# Side-chain edits in a minibinder against ZapA

The target was cell division protein ZapA from Christensenella: MEKTKTVVSIGGKEYTICGTDSAEYIHRVALHVNKKLTELKKANPDLNNIQLAMLTSLNIADEYMKTSDELAAAKKELERTQKEVERLEKGAGTTNRTTPFNKR

The starting design was a 70-residue minibinder: SSDDEDDELFEEALRRLREMGIDDEELEALERLFEEVKRSGDDDEDAQDRFLQIVLLMIIMKMMERRRKS

Backbone model:
Amino acid sequence: MEKTKTVVSIGGKEYTICGTDSAEYIHRVALHVNKKLTELKKANPDLNNIQLAMLTSLNIADEYMKTSDELAAAKKELERTQKEVERLEKGAGTTNRTTPFNKR
Amino acid sequence: SSDDEDDELFEEALRRLREMGIDDEELEALERLFEEVKRSGDDDEDAQDRFLQIVLLMIIMKMMERRRKS
């Protein structure tokens, strides 16, 4: 797949992003970053662009680490559930009578 | 107070960017840029804008890389 160039606007400045991702995805990422930047400027109107860059970096890195932790936890839960399904499927050749209580 | 506070903030930002997986060569380039922008002074908004642009691009590129690797 060929690399594409997508132009996005963040903080009133244009950025050209080159990559194999879709333009739609690149715009979604840019919107997220722009939202963070705007929120930080609103909350801290005296920041210069160096400080703004650094605080935006900290904000996004923190979000990245939290979502990475959540993803890892979700992958562990998925693996556990898949192993449980495999155990139940191995028992599927055994005749089980469901109790009448389960048939409502 | 601003120079010392900016240095501490920048060092924390570097640590976090490294945790995100930004490699040492990019972090070293960012350090050199930060020192250059500090030498330009608080009045040089163009230098500050370039610093912001480079940092934002670095973050965006890393976020897109994470999607492809996860």

The site was largely helical. Binder helix 1 lay along target Met54, Leu55 and Leu58, and helix 2 met target Ile50. Helix 3 ran across target Ala53, the strand residues Tyr15 and Ile17, and Val29, ending near Asp21 and Tyr64. All structures and binding effects were computed, not measured. Each round edited the best design so far, called the parent.

## Round 1: Arg66Ala

Binder Arg66, in helix 3, packed against target Tyr64 and hydrogen-bonded to its backbone and to Thr67. Predicted affinity was essentially unchanged with alanine, and the parent was retained. Ala66 only grazed Tyr64, so the arginine's contacts appeared dispensable here.

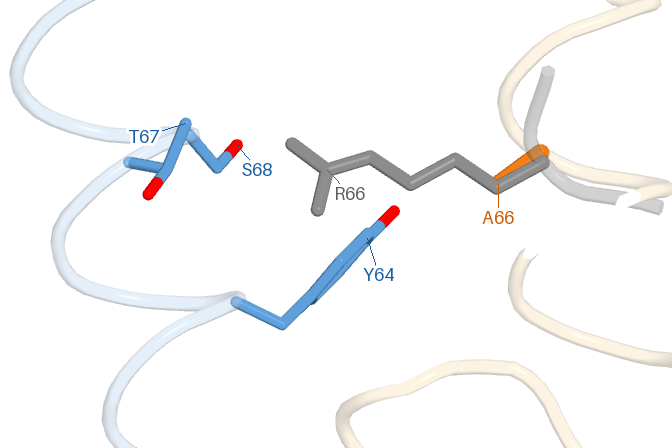
Arg66Ala near target Tyr64, Thr67 and Ser68, with the old side chain gray, the new one orange and target residues blue. Dashes in these pictures mark polar contacts in a single prediction; only those that persist from model to model count as bonds in the text.

## Round 2: Met61Gln

Met61, in binder helix 3, lightly touched target Ile17 and Cys18. The variant was predicted to bind better and became the parent. Gln61 only brushed Ile17, but binder Leu57 now packed against target Tyr15, and binder Arg66 hydrogen-bonded to target Ser68. The benefit may have been indirect.

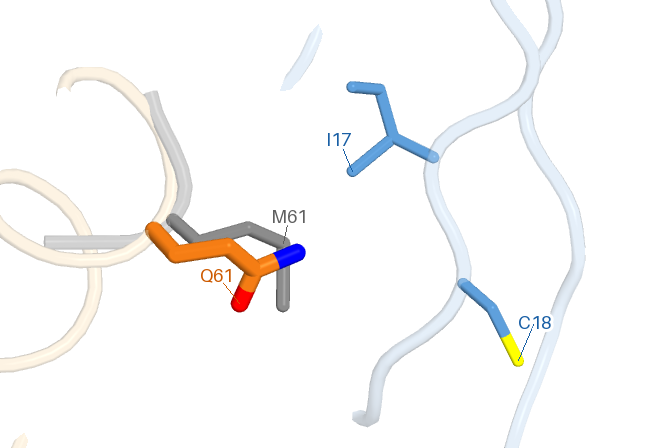
Met61Gln beside target Ile17 and Cys18.

## Round 3: Leu52Ala, Val55Ala and Ile60Leu

In helix 3, binder Leu52 contacted target Leu37, Asn49, Leu52 and Ala53. Binder Val55 met target Ala53, and binder Ile60 met target Ile17, Val29 and Val33. Together the edits were predicted to diminish binding and were discarded. Both alanines made scant contact, and Leu60 lost Ile17. Thinner hydrophobic packing was the likely cause, although no single edit could be blamed.

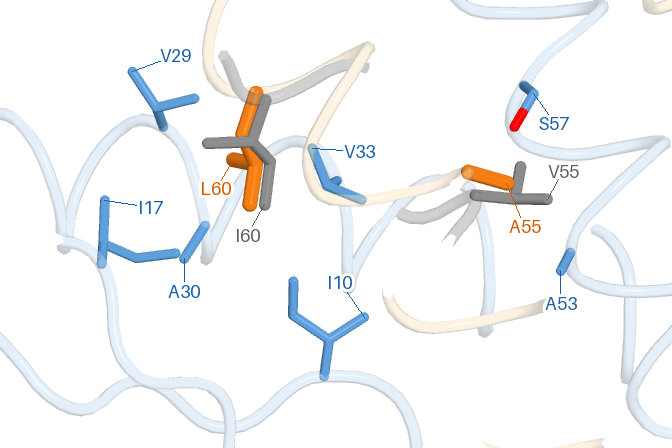
Ile60Leu and Val55Ala, with target Ile17, Val29, Val33, Ala53 and Ser57.

## Round 4: Phe51Asn

Binder Phe51, in helix 3, rested on target Ile50 and Ala53. By the model, the variant was far less likely to bind, and it was dropped. It could not be placed on the target with confidence. A small polar amide probably could not replace the ring on this nonpolar patch.

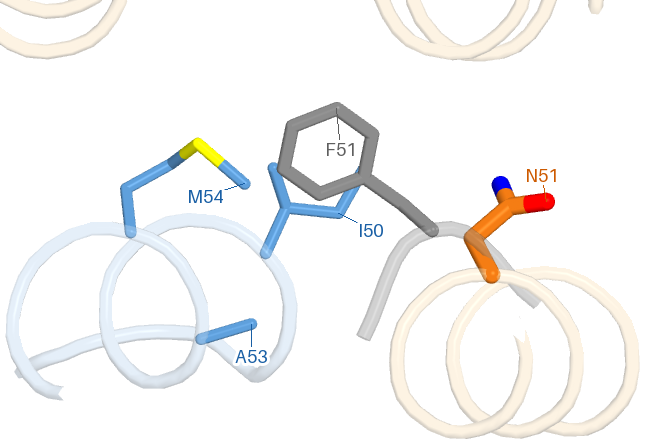
Phe51Asn with target Ile50, Ala53 and Met54.

## Round 5: Val37Glu

Val37, in binder helix 2, packed against target Ile50. Predicted affinity was lower with glutamate, so valine stayed. Glu37 still reached Ile50, but the contacts that binder Leu57 and Arg66 had gained in round 2 disappeared. A charge beside a hydrophobic side chain was plausibly unfavorable.

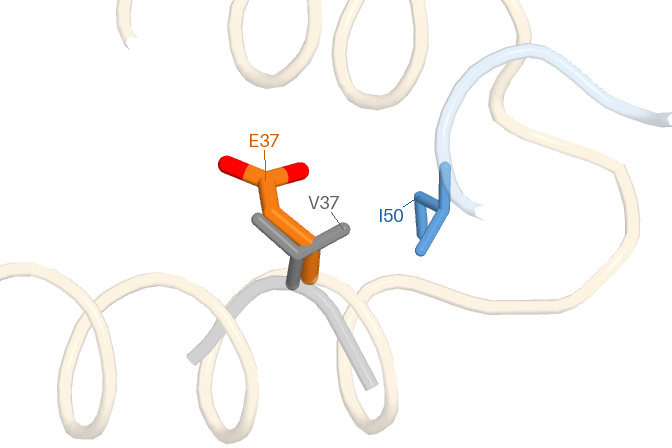
Val37Glu next to target Ile50.

## Round 6: Gln53Asp

Binder Gln53, in helix 3, lay against target Tyr15. The edit was predicted to boost binding and was carried forward. Asp53 kept that packing, hydrogen-bonded to Tyr15 and formed a salt bridge with target Lys13. This pairing apparently outweighed the loss of salt bridges from binder Asp49 to Lys13 and from binder Arg16 to target Asp62.

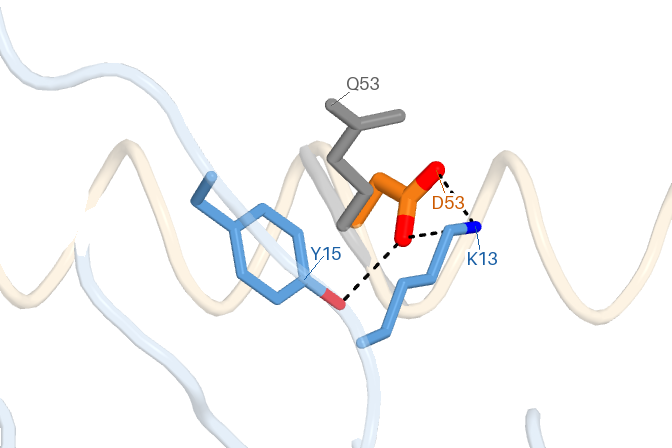
Gln53Asp with target Lys13 and Tyr15.

## Round 7: Met64Ile

Late in helix 3, binder Met64 contacted target Ile17, Tyr25 and Ile26. The variant was expected to bind about as well as the parent, which was kept. Ile64 instead met target Asp21, Tyr25 and Val29, suggesting that one hydrophobic arrangement could substitute for another.

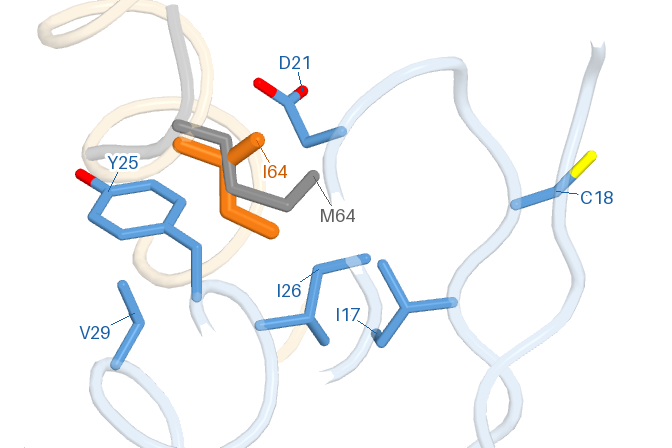
Met64Ile among target Ile17, Asp21, Tyr25, Ile26 and Val29.

## Round 8: Phe10Gln, Glu19Gln and Met64Ala

In binder helix 1, Phe10 touched target Met54 and Glu19 touched target Met65. Binder Met64 still lay on target Ile17, Tyr25 and Ile26. The combination was expected to be a weaker binder and was set aside. Both glutamines kept their partners, while Ala64 hardly reached the target. Lost nonpolar surface at binder position 10 or 64 may have been responsible, but the effects were not separated.

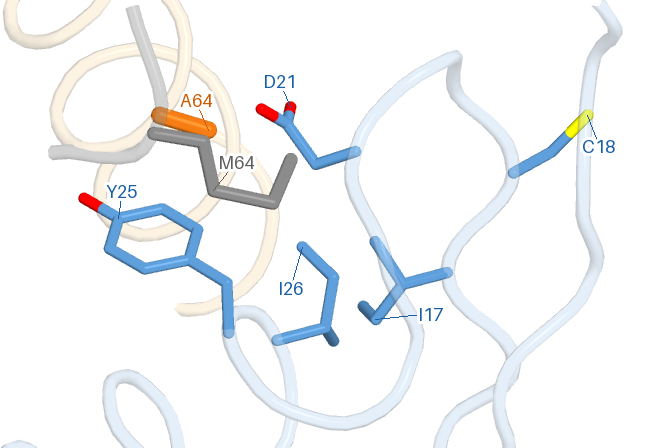
Met64Ala near target Ile17, Asp21, Tyr25 and Ile26.

## Round 9: Asp6Asn

Binder Asp6, early in helix 1, hydrogen-bonded to target Gln51. Predicted affinity held steady, and the edit was not adopted. Asn6 preserved the bond, which seemed not to need a charge.

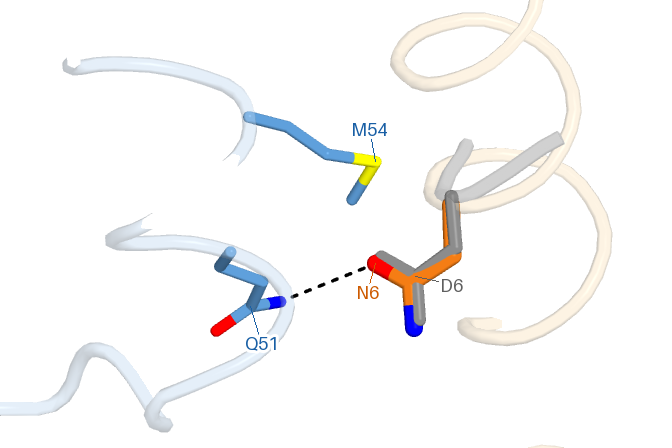
Asp6Asn with target Gln51 and Met54.

## Round 10: Leu9Ile, Arg16Gln and Asp49Ala

In helix 1, binder Leu9 covered target Met54, Leu55 and Leu58, and binder Arg16 also met Leu58. In helix 3, binder Asp49 hydrogen-bonded to target Asn49. This variant was predicted to bind worse, leaving the parent in place. Ile9 lost Leu58 and Ala49 lost the hydrogen bond, whereas Gln16 kept Leu58 and added target Ala61. Either loss could have contributed.

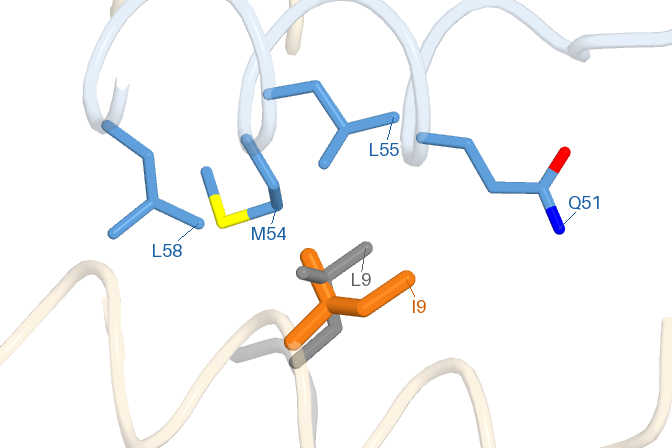
Leu9Ile with target Gln51, Met54, Leu55 and Leu58.

## Round 11: Gln48Asn

Gln48, in binder helix 3, packed against target Asn48 and Ile50. Asparagine made binding less likely, by the model, and was rejected. One methylene shorter, it retained only Ile50, which suggested that reach mattered here.

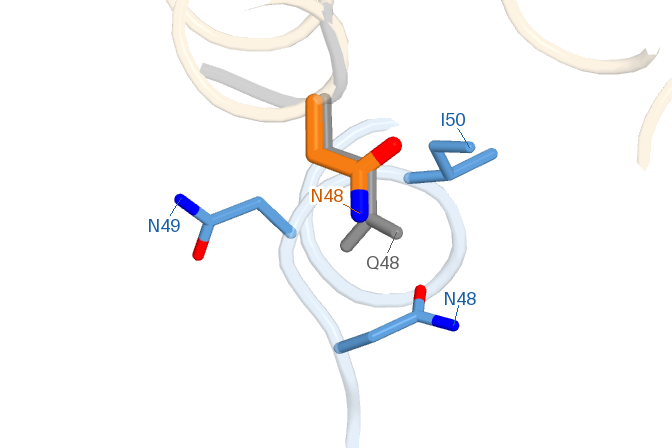
Gln48Asn beside target Asn48, Asn49 and Ile50.

## Round 12: Phe34Tyr

Binder Phe34, in helix 2, contacted target Ile50 and Met54. Predicted affinity was higher with tyrosine, and the variant became the parent. Tyr34 packed on Ile50 without a new hydrogen bond to the target, and binder Arg16 regained its salt bridge with target Asp62. That bridge had also returned in rounds 7 and 9 without benefit, so the contacts did not explain the gain.

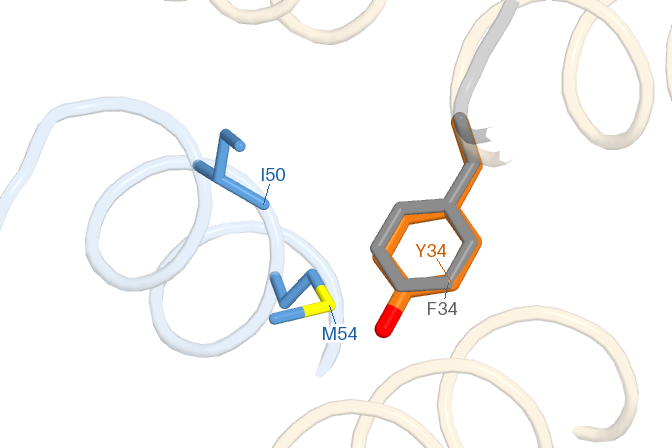
Phe34Tyr with target Ile50 and Met54.

## Round 13: Asp49Asn

Asp49, in binder helix 3, still hydrogen-bonded to target Asn49. The model gave asparagine about the same likelihood of binding, and aspartate remained. The amide kept the bond. With binder Asp53 now paired to target Lys13, the charge here was probably unnecessary.

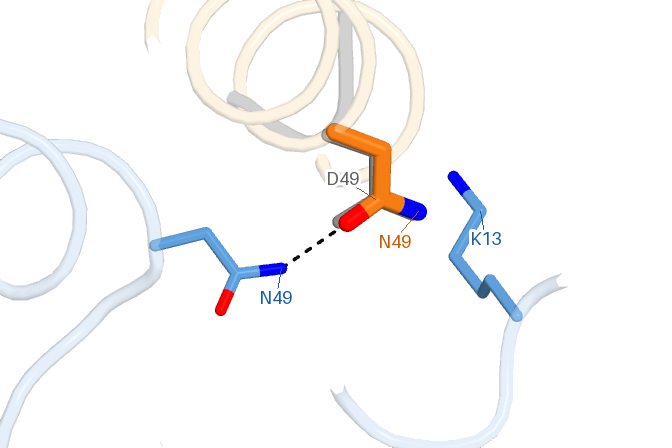
Asp49Asn near target Lys13 and Asn49.

## Round 14: Met63Thr

Binder Met63, in helix 3, packed against target Val29 and Ile60. Threonine was predicted to diminish binding and was not kept. Thr63 merely skimmed target Tyr25, and binder Arg66 lost its hydrogen bonds to target Tyr64 and Thr67. Given round 1, the vacated hydrophobic contact was the likelier cause.

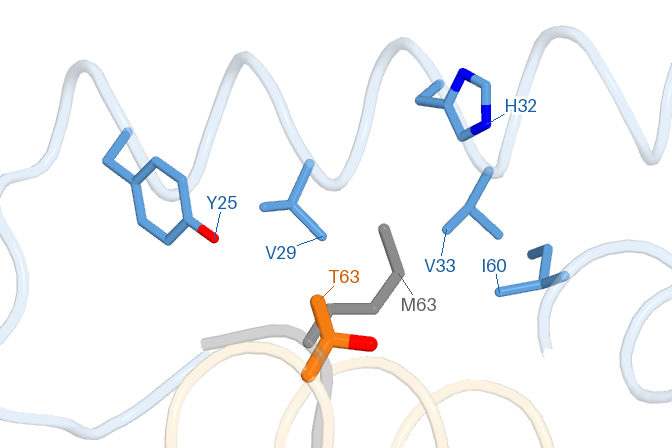
Met63Thr among target Tyr25, Val29, His32, Val33 and Ile60.

## Round 15: Ala13Leu, Val55Leu and Lys62Arg

Binder Ala13, in helix 1, touched target Leu58. In helix 3, binder Val55 met target Ala53, and binder Lys62 grazed target Tyr64. The resulting design was expected to be a stronger binder, and all three edits were carried forward. Leu13 added target Met54 and Ser57, Leu55 also reached Ser57, and Arg62 packed against and hydrogen-bonded to Tyr64. Binder Arg67 gained a salt bridge with target Asp21. The larger side chains probably filled the interface more completely, though their separate contributions were unknown.

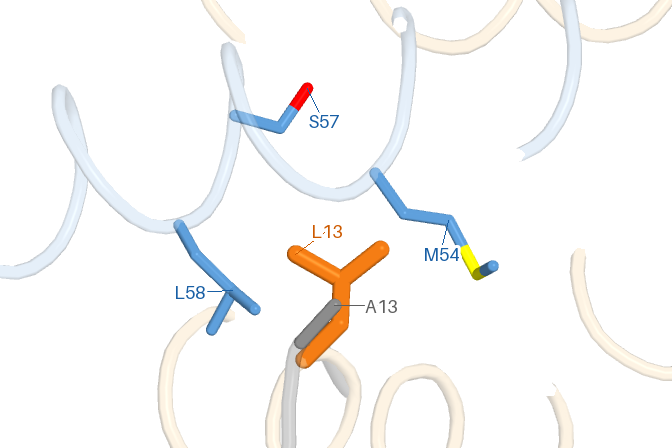
Ala13Leu with target Met54, Ser57 and Leu58.

## Round 16: Met64Ile

In this parent, binder Met64 in helix 3 contacted target Ile17 and Ile26. Isoleucine left predicted affinity much the same, and methionine was retained. Ile64 shifted to target Asp21 and Tyr25. Binder Met63 gained target Val33 while binder Ile60 lost target Val29, an apparently even exchange.

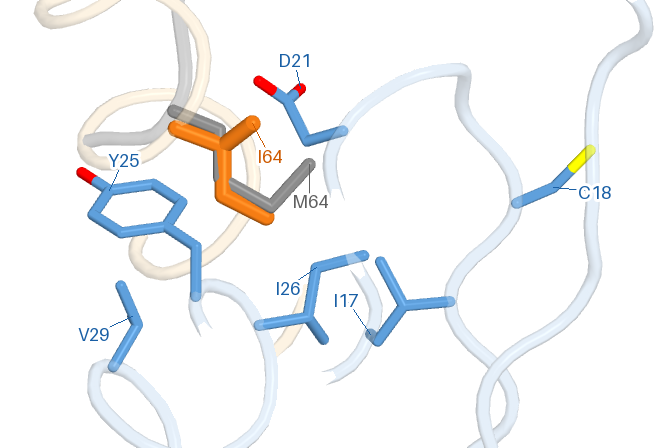
Met64Ile with target Ile17, Asp21, Tyr25 and Ile26.

## Round 17: Asp6Asn

Binder Asp6, in helix 1, now packed against target Met54 as well as hydrogen-bonding to target Gln51. The variant was predicted to bind no better and no worse, so the parent stood. Asn6 kept both contacts, again suggesting that the charge mattered little.

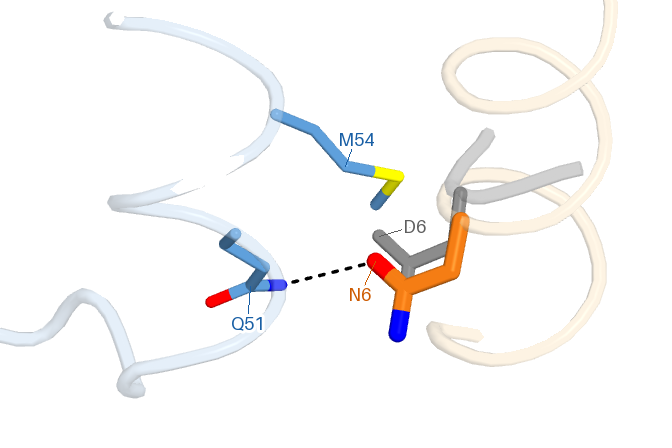
Asp6Asn beside target Gln51 and Met54.

## The final design

The best design came from round 15 and carried Ala13Leu, Phe34Tyr, Gln53Asp, Val55Leu, Met61Gln and Lys62Arg. It was predicted to bind far better than the starting design, with a confidently modelled interface.

Its sequence was: SSDDEDDELFEELLRRLREMGIDDEELEALERLYEEVKRSGDDDEDAQDRFLDILLLMIIQRMMERRRKS

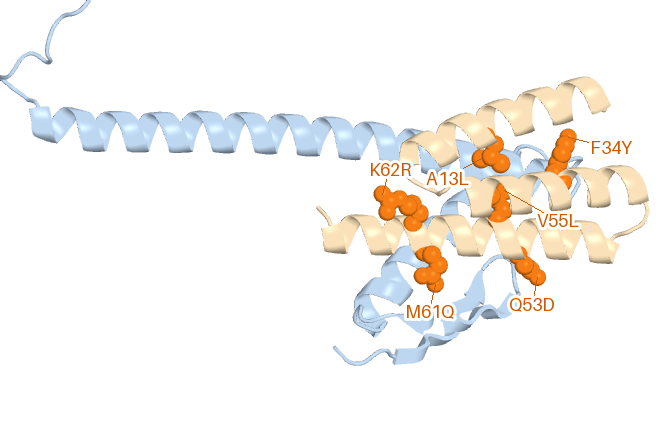
The final complex, with the target pale blue, the binder pale orange and side chains that differ from the start as orange spheres.

## What the target wants from a binder

The predictions favored well-filled hydrophobic contacts. Around target Ile50, these came from binder Phe51, the most sensitive position edited alone, along with Tyr34 and nonpolar Val37. Long Met63 suited target Val29 and Ile60, while binder position 64 accepted methionine or isoleucine. Grouped edits gave less certain support for leucines at binder positions 9, 13, 52 and 55, Phe10, Ile60 and Arg62.

Among polar binder residues, the predictions favored aspartate at 53, facing target Lys13 and Tyr15, glutamine over asparagine at 48, and glutamine over methionine at 61. Binder positions 6 and 49 accepted aspartate or asparagine, and Arg66 appeared expendable. The changes to avoid, by the model, were placing a charge against target Ile50 and replacing large hydrophobic contact residues with small or polar ones.